Client: The target is a redoxin domain-containing protein from Dokdonella sp.: MNAERSLNVGKVLSDGIKVHDRSGKTVDLHEAVKGPLTLLKFNPGCPPCVTVFKYLQAHVSQYTSTQGATLAVLVVESKDASDYVGEGAPATYTTPGKLEGSVLAGEITPSVFFFDKDLRLIERRAGLTTPESMLRYPQSP

The starting design is an 88-residue minibinder: MKKSYEELYRRVKRKGTLKGIVRYILRFLRSAFENSKNEQFKSGVILMAHAVLTAKSAEEAMDIIKKYFDWFDKNYPDEFKRQVERFL

The two are predicted to dock like this:
Amino acid sequence: MNAERSLNVGKVLSDGIKVHDRSGKTVDLHEAVKGPLTLLKFNPGCPPCVTVFKYLQAHVSQYTSTQGATLAVLVVESKDASDYVGEGAPATYTTPGKLEGSVLAGEITPSVFFFDKDLRLIERRAGLTTPESMLRYPQSP
Amino acid sequence: MKKSYEELYRRVKRKGTLKGIVRYILRFLRSAFENSKNEQFKSGVILMAHAVLTAKSAEEAMDIIKKYFDWFDKNYPDEFKRQVERFL
Repeated sequence: MNAERSLNVGKVLSDGIKVHDRSGKTVDLHEAVKGPLTLLKFNPGCPPCVTVFKYLQAHVSQYTSTQGATLAVLVVESKDASDYVGEGAPATYTTPGKLEGSVLAGEITPSVFFFDKDLRLIERRAGLTTPESMLRYPQSP
Repeated sequence: MKKSYEELYRRVKRKGTLKGIVRYILRFLRSAFENSKNEQFKSGVILMAHAVLTAKSAEEAMDIIKKYFDWFDKNYPDEFKRQVERFL
């Protein structure tokens, strides 16, 4: 049962969510990303998350042209993004926390969040099907 | 001490070949998917099947299987144990 499928839908990815980029620099996630946005959130030590991430890596070069959205990855409960770099890697951010008070709150991992052009959450998915189905931007032709 | 999945892991590893390992583990994953009512666990089962099908060697397949088994044992200990016992 995906108890989180409607959690925070309609809310904006507001400023104030501080994360680290690949270089270890602290950035505001709101300023760092651009809508429409597909955001994969996961925690370390999560093989399902790695499975979805590897699929995403293999498709990042054509994702925006086919889905109409940019890609980003946020690794929670993590101190740095160095383990998630490499050729073709999507924009990756980390935070040591769980973001419980934010639009990205939730316990199910991996979770994928879909934001519109104004960074309003329009859908979230967790634990349903194949990586392709998890990452397909809503209503993308 | 003894992990709930130890006997299943041993049986999978004994297949020896990539094809044998994949075929055997997919039988378990199908059983677990069909018989579990825990949707988050079942999502992990689907993703594990996807991951195992990408393996290019027996060693890679077994690495994937071990990581997923450890993850299920940690995060869904009761459900995973139930599905392992049901299958064996």

Where do they meet?

Consultant: Binder helices 3 and 4 cover the target's helical P47, P48, T51, V52 and P131, along with loop residues including I108 and G127 to T129. All structures and binding effects here are computed, not measured.

Client: Does S43A give the target a stronger partner than the starting design, our baseline?

Consultant: No, a predicted equivalent. The binder's S43, in helix 3, hydrogen-bonds to the target's G127 backbone. Alanine cannot, and rests against the target's L128 and T129 in a shifted pose. The baseline stays.

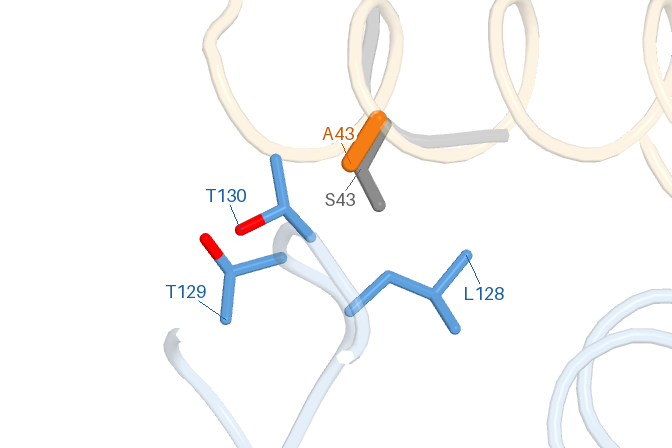
S43A near target L128, T129 and T130, with the old binder overlaid on the new pose: old side chain gray, new orange, target blue. The close-ups each come from a single predicted structure, whose polar contacts are dashed; a bond that most other predictions lack is treated as absent in the text.

Client: Could Y68F, in helix 4, give the binder a tighter hold?

Consultant: No, a looser hold is predicted. Phenylalanine still lies against the target's P47 and P48, but lacks tyrosine's hydrogen bonds to the P47 backbone and T51. The hydroxyl appears to matter.

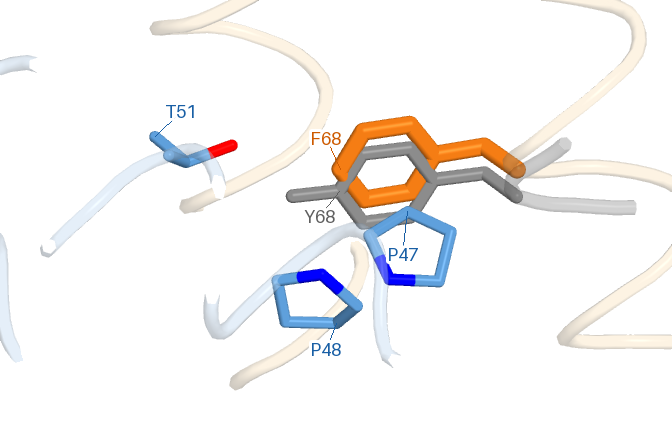
Y68F beside target P47, P48 and T51.

Client: Characterise the binding outcome of L47F.

Consultant: Greatly impaired binding, as modelled. The binder's L47, in helix 3, nestles among the target's P48, V52 and P131. Phenylalanine keeps these and reaches M134, but binder H50 loses target T51. The rigid ring may fit this hydrophobic patch poorly.

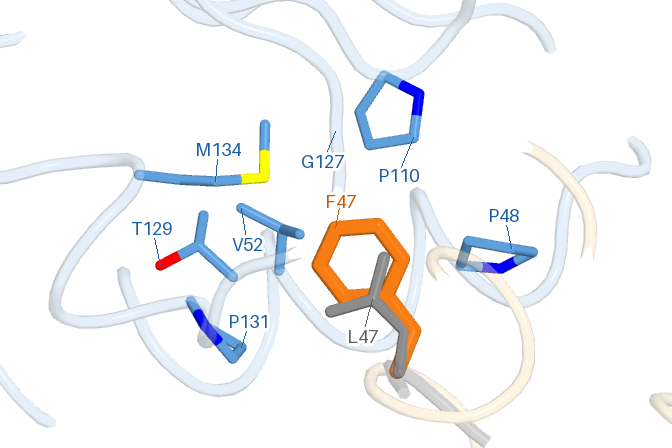
L47F among target P48, V52, P131 and M134.

Client: Does L47I make a stronger partner?

Consultant: No, a weaker one in prediction. Isoleucine touches the target's P48 and T51 but gives up V52 and P131. It matches leucine in size, so branching nearer the backbone is probably the difficulty.

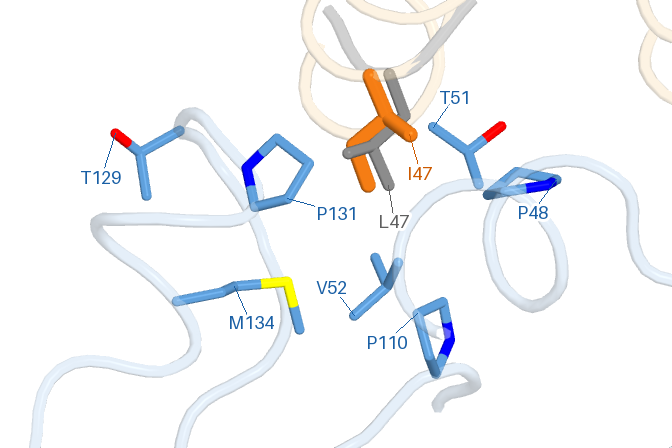
L47I among target P48, T51, V52 and P131.

Client: Could L47V tighten the hold?

Consultant: No, the computed hold is looser. Valine also branches early and makes the same exchange, losing the target's V52 and P131 for T51.

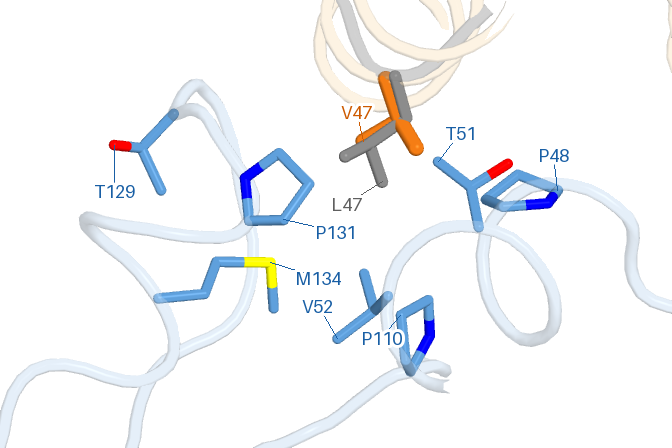
L47V with target P48, T51, V52 and P131.

Client: Characterise Q40M+L47A+K67R.

Consultant: Predicted binding is greatly impaired. In the baseline, binder Q40 hydrogen-bonds to the target's M1 backbone and touches I108, while binder K67 only grazes target P47. This design yields no reliable pose. Trimming the leucine is a plausible cause, but the substitutions cannot be separated.

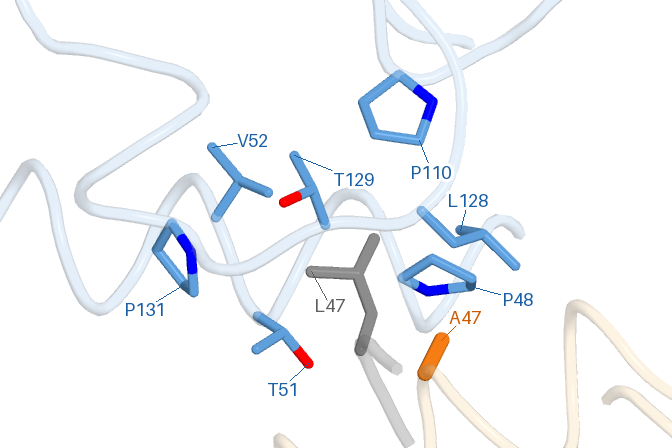
L47A, from the combined design, near target P48, V52 and P131.

Client: Does S43D make a stronger partner?

Consultant: No, a far weaker one is expected. Aspartate loses the bond to the target's G127 and touches only L128. Alanine loses that bond without penalty, so the likelier cost is a negative charge pressed against an uncharged loop.

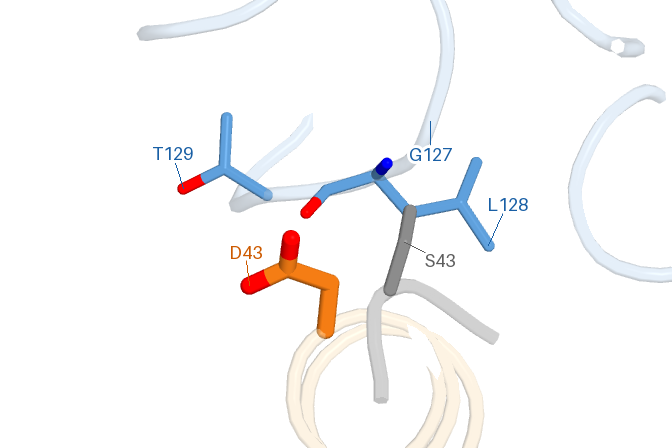
S43D beside target G127, L128 and T129.

Client: Could Q40L+M48F+A51G, all in helix 3, tighten the hold?

Consultant: Yes, a tighter hold is predicted, and this becomes the baseline. Binder L40 keeps target I108, a suitable hydrophobic neighbour, but drops the bond to M1. Binder position 48 has no lasting target contact before or after, and G51 only brushes target T51, which alanine leaned on. These contacts don't explain the gain, and no single substitution can take credit.

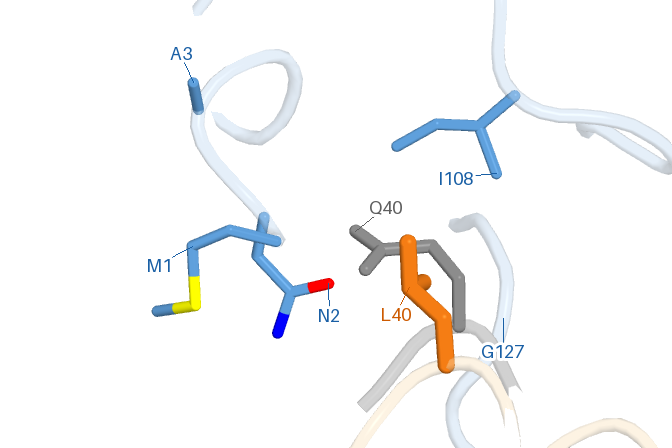
Q40L, from the combined design, near target M1, I108 and G127.

Client: Characterise Y68H.

Consultant: Greatly impaired binding is predicted. Histidine still meets the target's P47 and P48, but both tyrosine hydrogen bonds disappear. Though polar, it is probably too short to replace the hydroxyl.

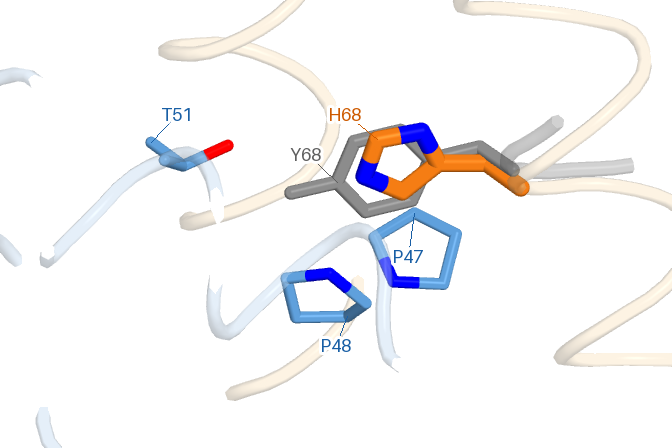
Y68H beside target P47, P48 and T51.

Client: Does S43N make a stronger partner?

Consultant: No, a weaker one, as modelled. In this baseline, serine touches and hydrogen-bonds to the backbone of both target G127 and L128. Asparagine retains only G127, so its amide seems a poorer match for the loop.

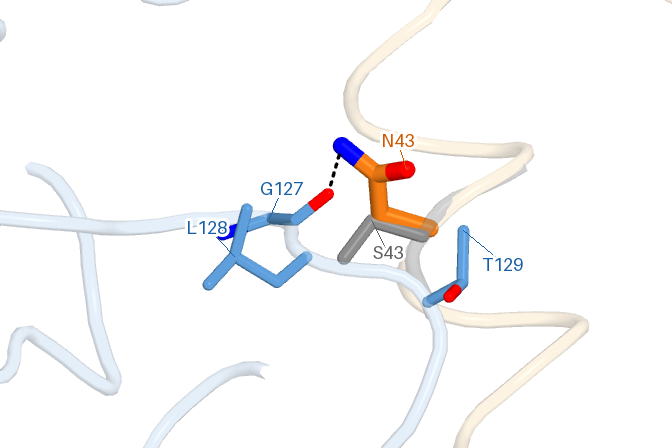
S43N beside target G127, L128 and T129.

Client: Could Y68T tighten the hold?

Consultant: No, the predicted hold is far looser, and no dependable pose emerges. Threonine has a hydroxyl, but presumably lacks both the reach for tyrosine's hydrogen bonds and a ring to cover the target's P47 and P48.

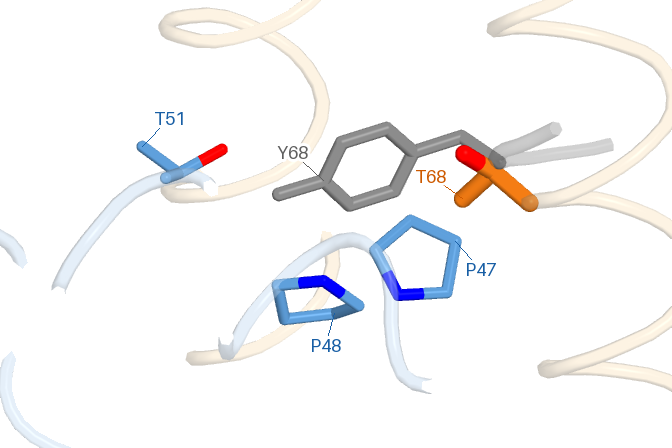
Y68T near target P47, P48 and T51.

Client: Characterise G44Y.

Consultant: Improved binding is computed, making this the baseline. Glycine, in helix 3, has no persistent target contact. Tyrosine lies against the target's P48 and T109 and hydrogen-bonds to the T109 backbone. It apparently fills unused space, outweighing binder S43's lost bond to target L128.

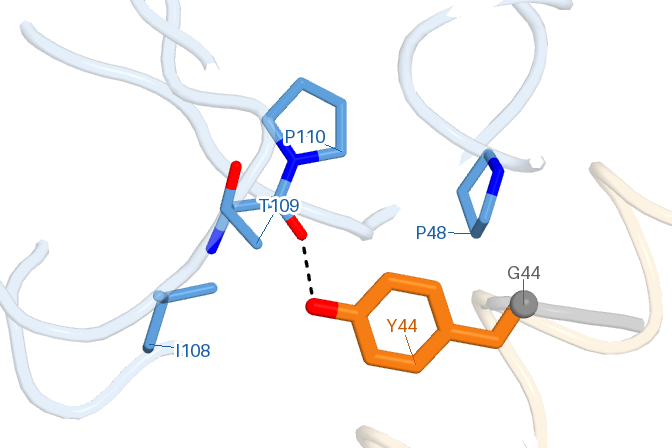
G44Y among target P48, I108, T109 and P110.

Client: Does E60R, in helix 4, make a stronger partner?

Consultant: No, an equivalent one in prediction, so the baseline stands. Glutamate scarcely meets the target's K54, and arginine finds no steady partner. Charge seems unimportant at this edge.

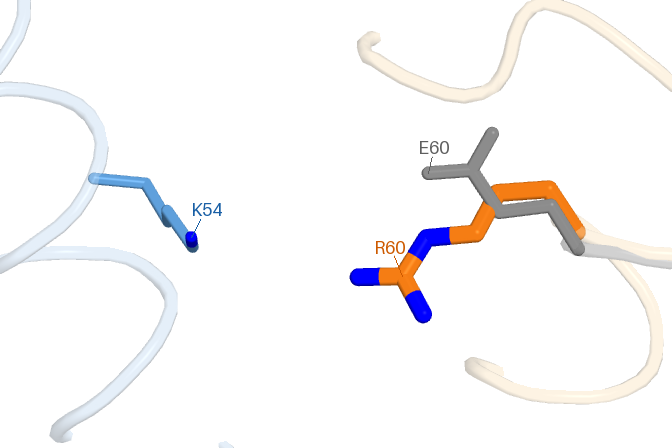
E60R near target K54.

Client: Could S43W tighten the hold?

Consultant: Yes, the modelled hold is tighter, and this design becomes the baseline. Serine now meets only the target's G127. Tryptophan spreads across I108 to P110, A126 to T129 and M134, and hydrogen-bonds to the T129 backbone. Its broad ring and NH donor seem well suited to the space between these loops.

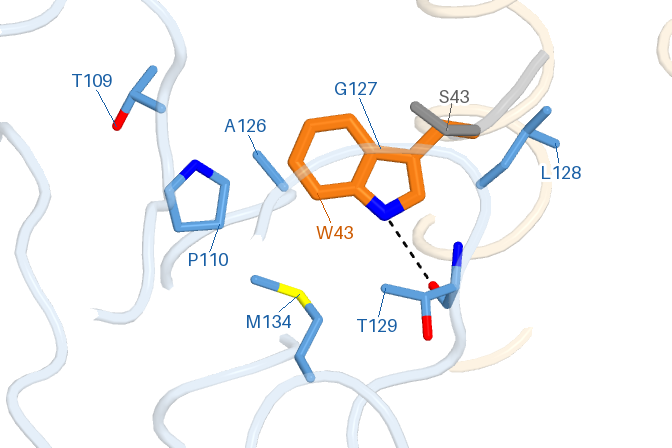
S43W among target T109, P110, A126 to T129 and M134.

Client: Characterise H50Y.

Consultant: Essentially unchanged binding is predicted, and histidine stays. Either ring, projecting from helix 3, rests on the target's T130 and P131, so tyrosine apparently adds little.

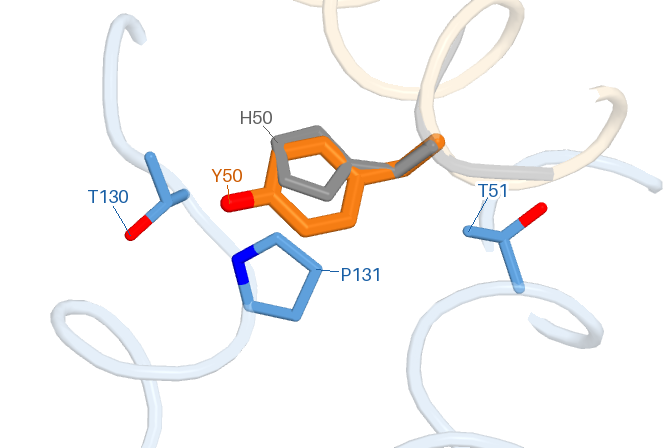
H50Y beside target T51, T130 and P131.

Client: Does W43V make a stronger partner?

Consultant: No, a weaker one is expected. Valine touches only the target's G127 and T129, losing the hydrogen bond and most of tryptophan's coverage, while binder L47 loses target V52. A small hydrophobic group seems insufficient to replace the ring.

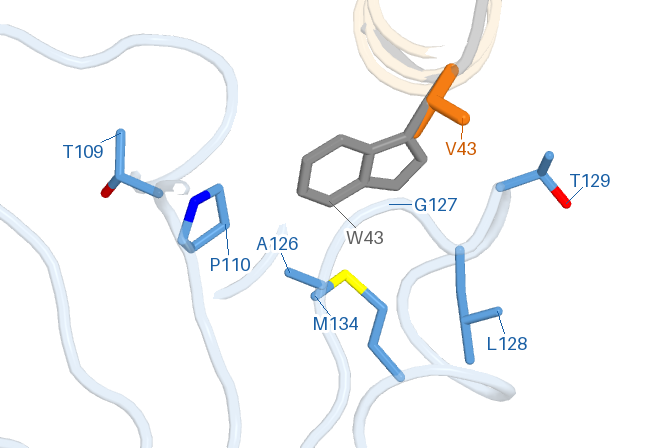
W43V among target T109, P110, A126 to T129 and M134.

Client: Could L47Y tighten the hold?

Consultant: No, a looser hold is predicted. Tyrosine keeps the target's P48 and V52 but trades P131 for T130 and M134. As with phenylalanine, extra reach apparently cannot make up for leucine's fit.

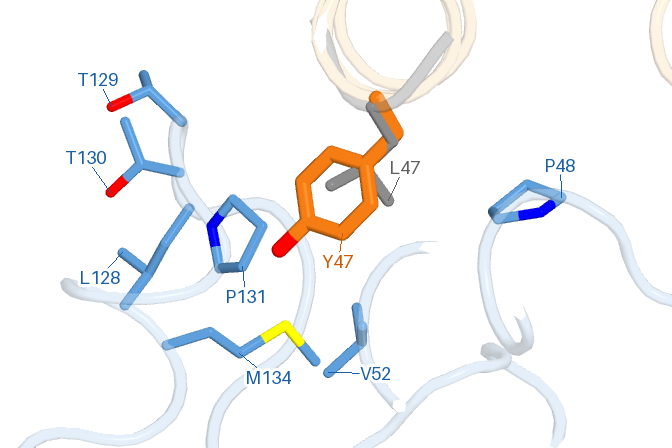
L47Y among target P48, V52, T130, P131 and M134.

Client: Which design is best overall?

Consultant: The one carrying Q40L+S43W+G44Y+M48F+A51G: MKKSYEELYRRVKRKGTLKGIVRYILRFLRSAFENSKNELFKWYVILFAHGVLTAKSAEEAMDIIKKYFDWFDKNYPDEFKRQVERFL

Its predicted binding is far better than the start's, and its modelled interface is confident.

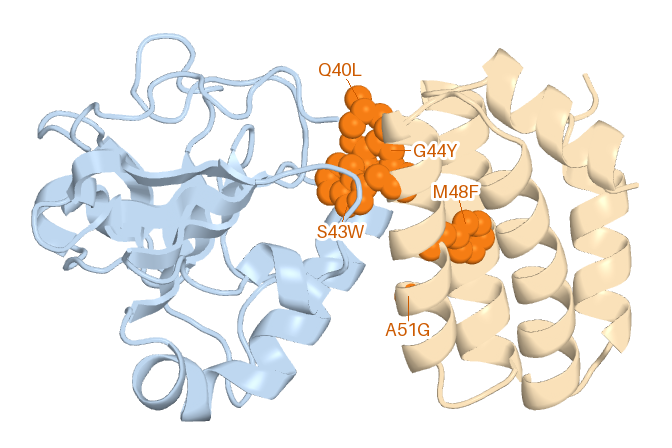
The final complex, target pale blue and binder pale orange, with side chains that differ from the start as orange spheres.

Client: What does this target want from a binder?

Consultant: The predictions favor large aromatics that also hydrogen-bond to the target's backbone. Binder W43 spans the loops and bonds to target T129, Y44 covers target P48 and bonds to T109, and Y68 lies on the target's P47 and P48 while bonding to P47 and T51. Binder W71 adds a ring against those prolines.

Binder position 47 favors leucine, fitted among the target's P48, V52 and P131, while position 50 accepts histidine or tyrosine. Binder L40, F48 and G51 are supported only as a set.

The predictions argue against aromatic or beta-branched residues at binder position 47, against aspartate, asparagine or valine at 43, and against shortening Y68 or removing its hydroxyl.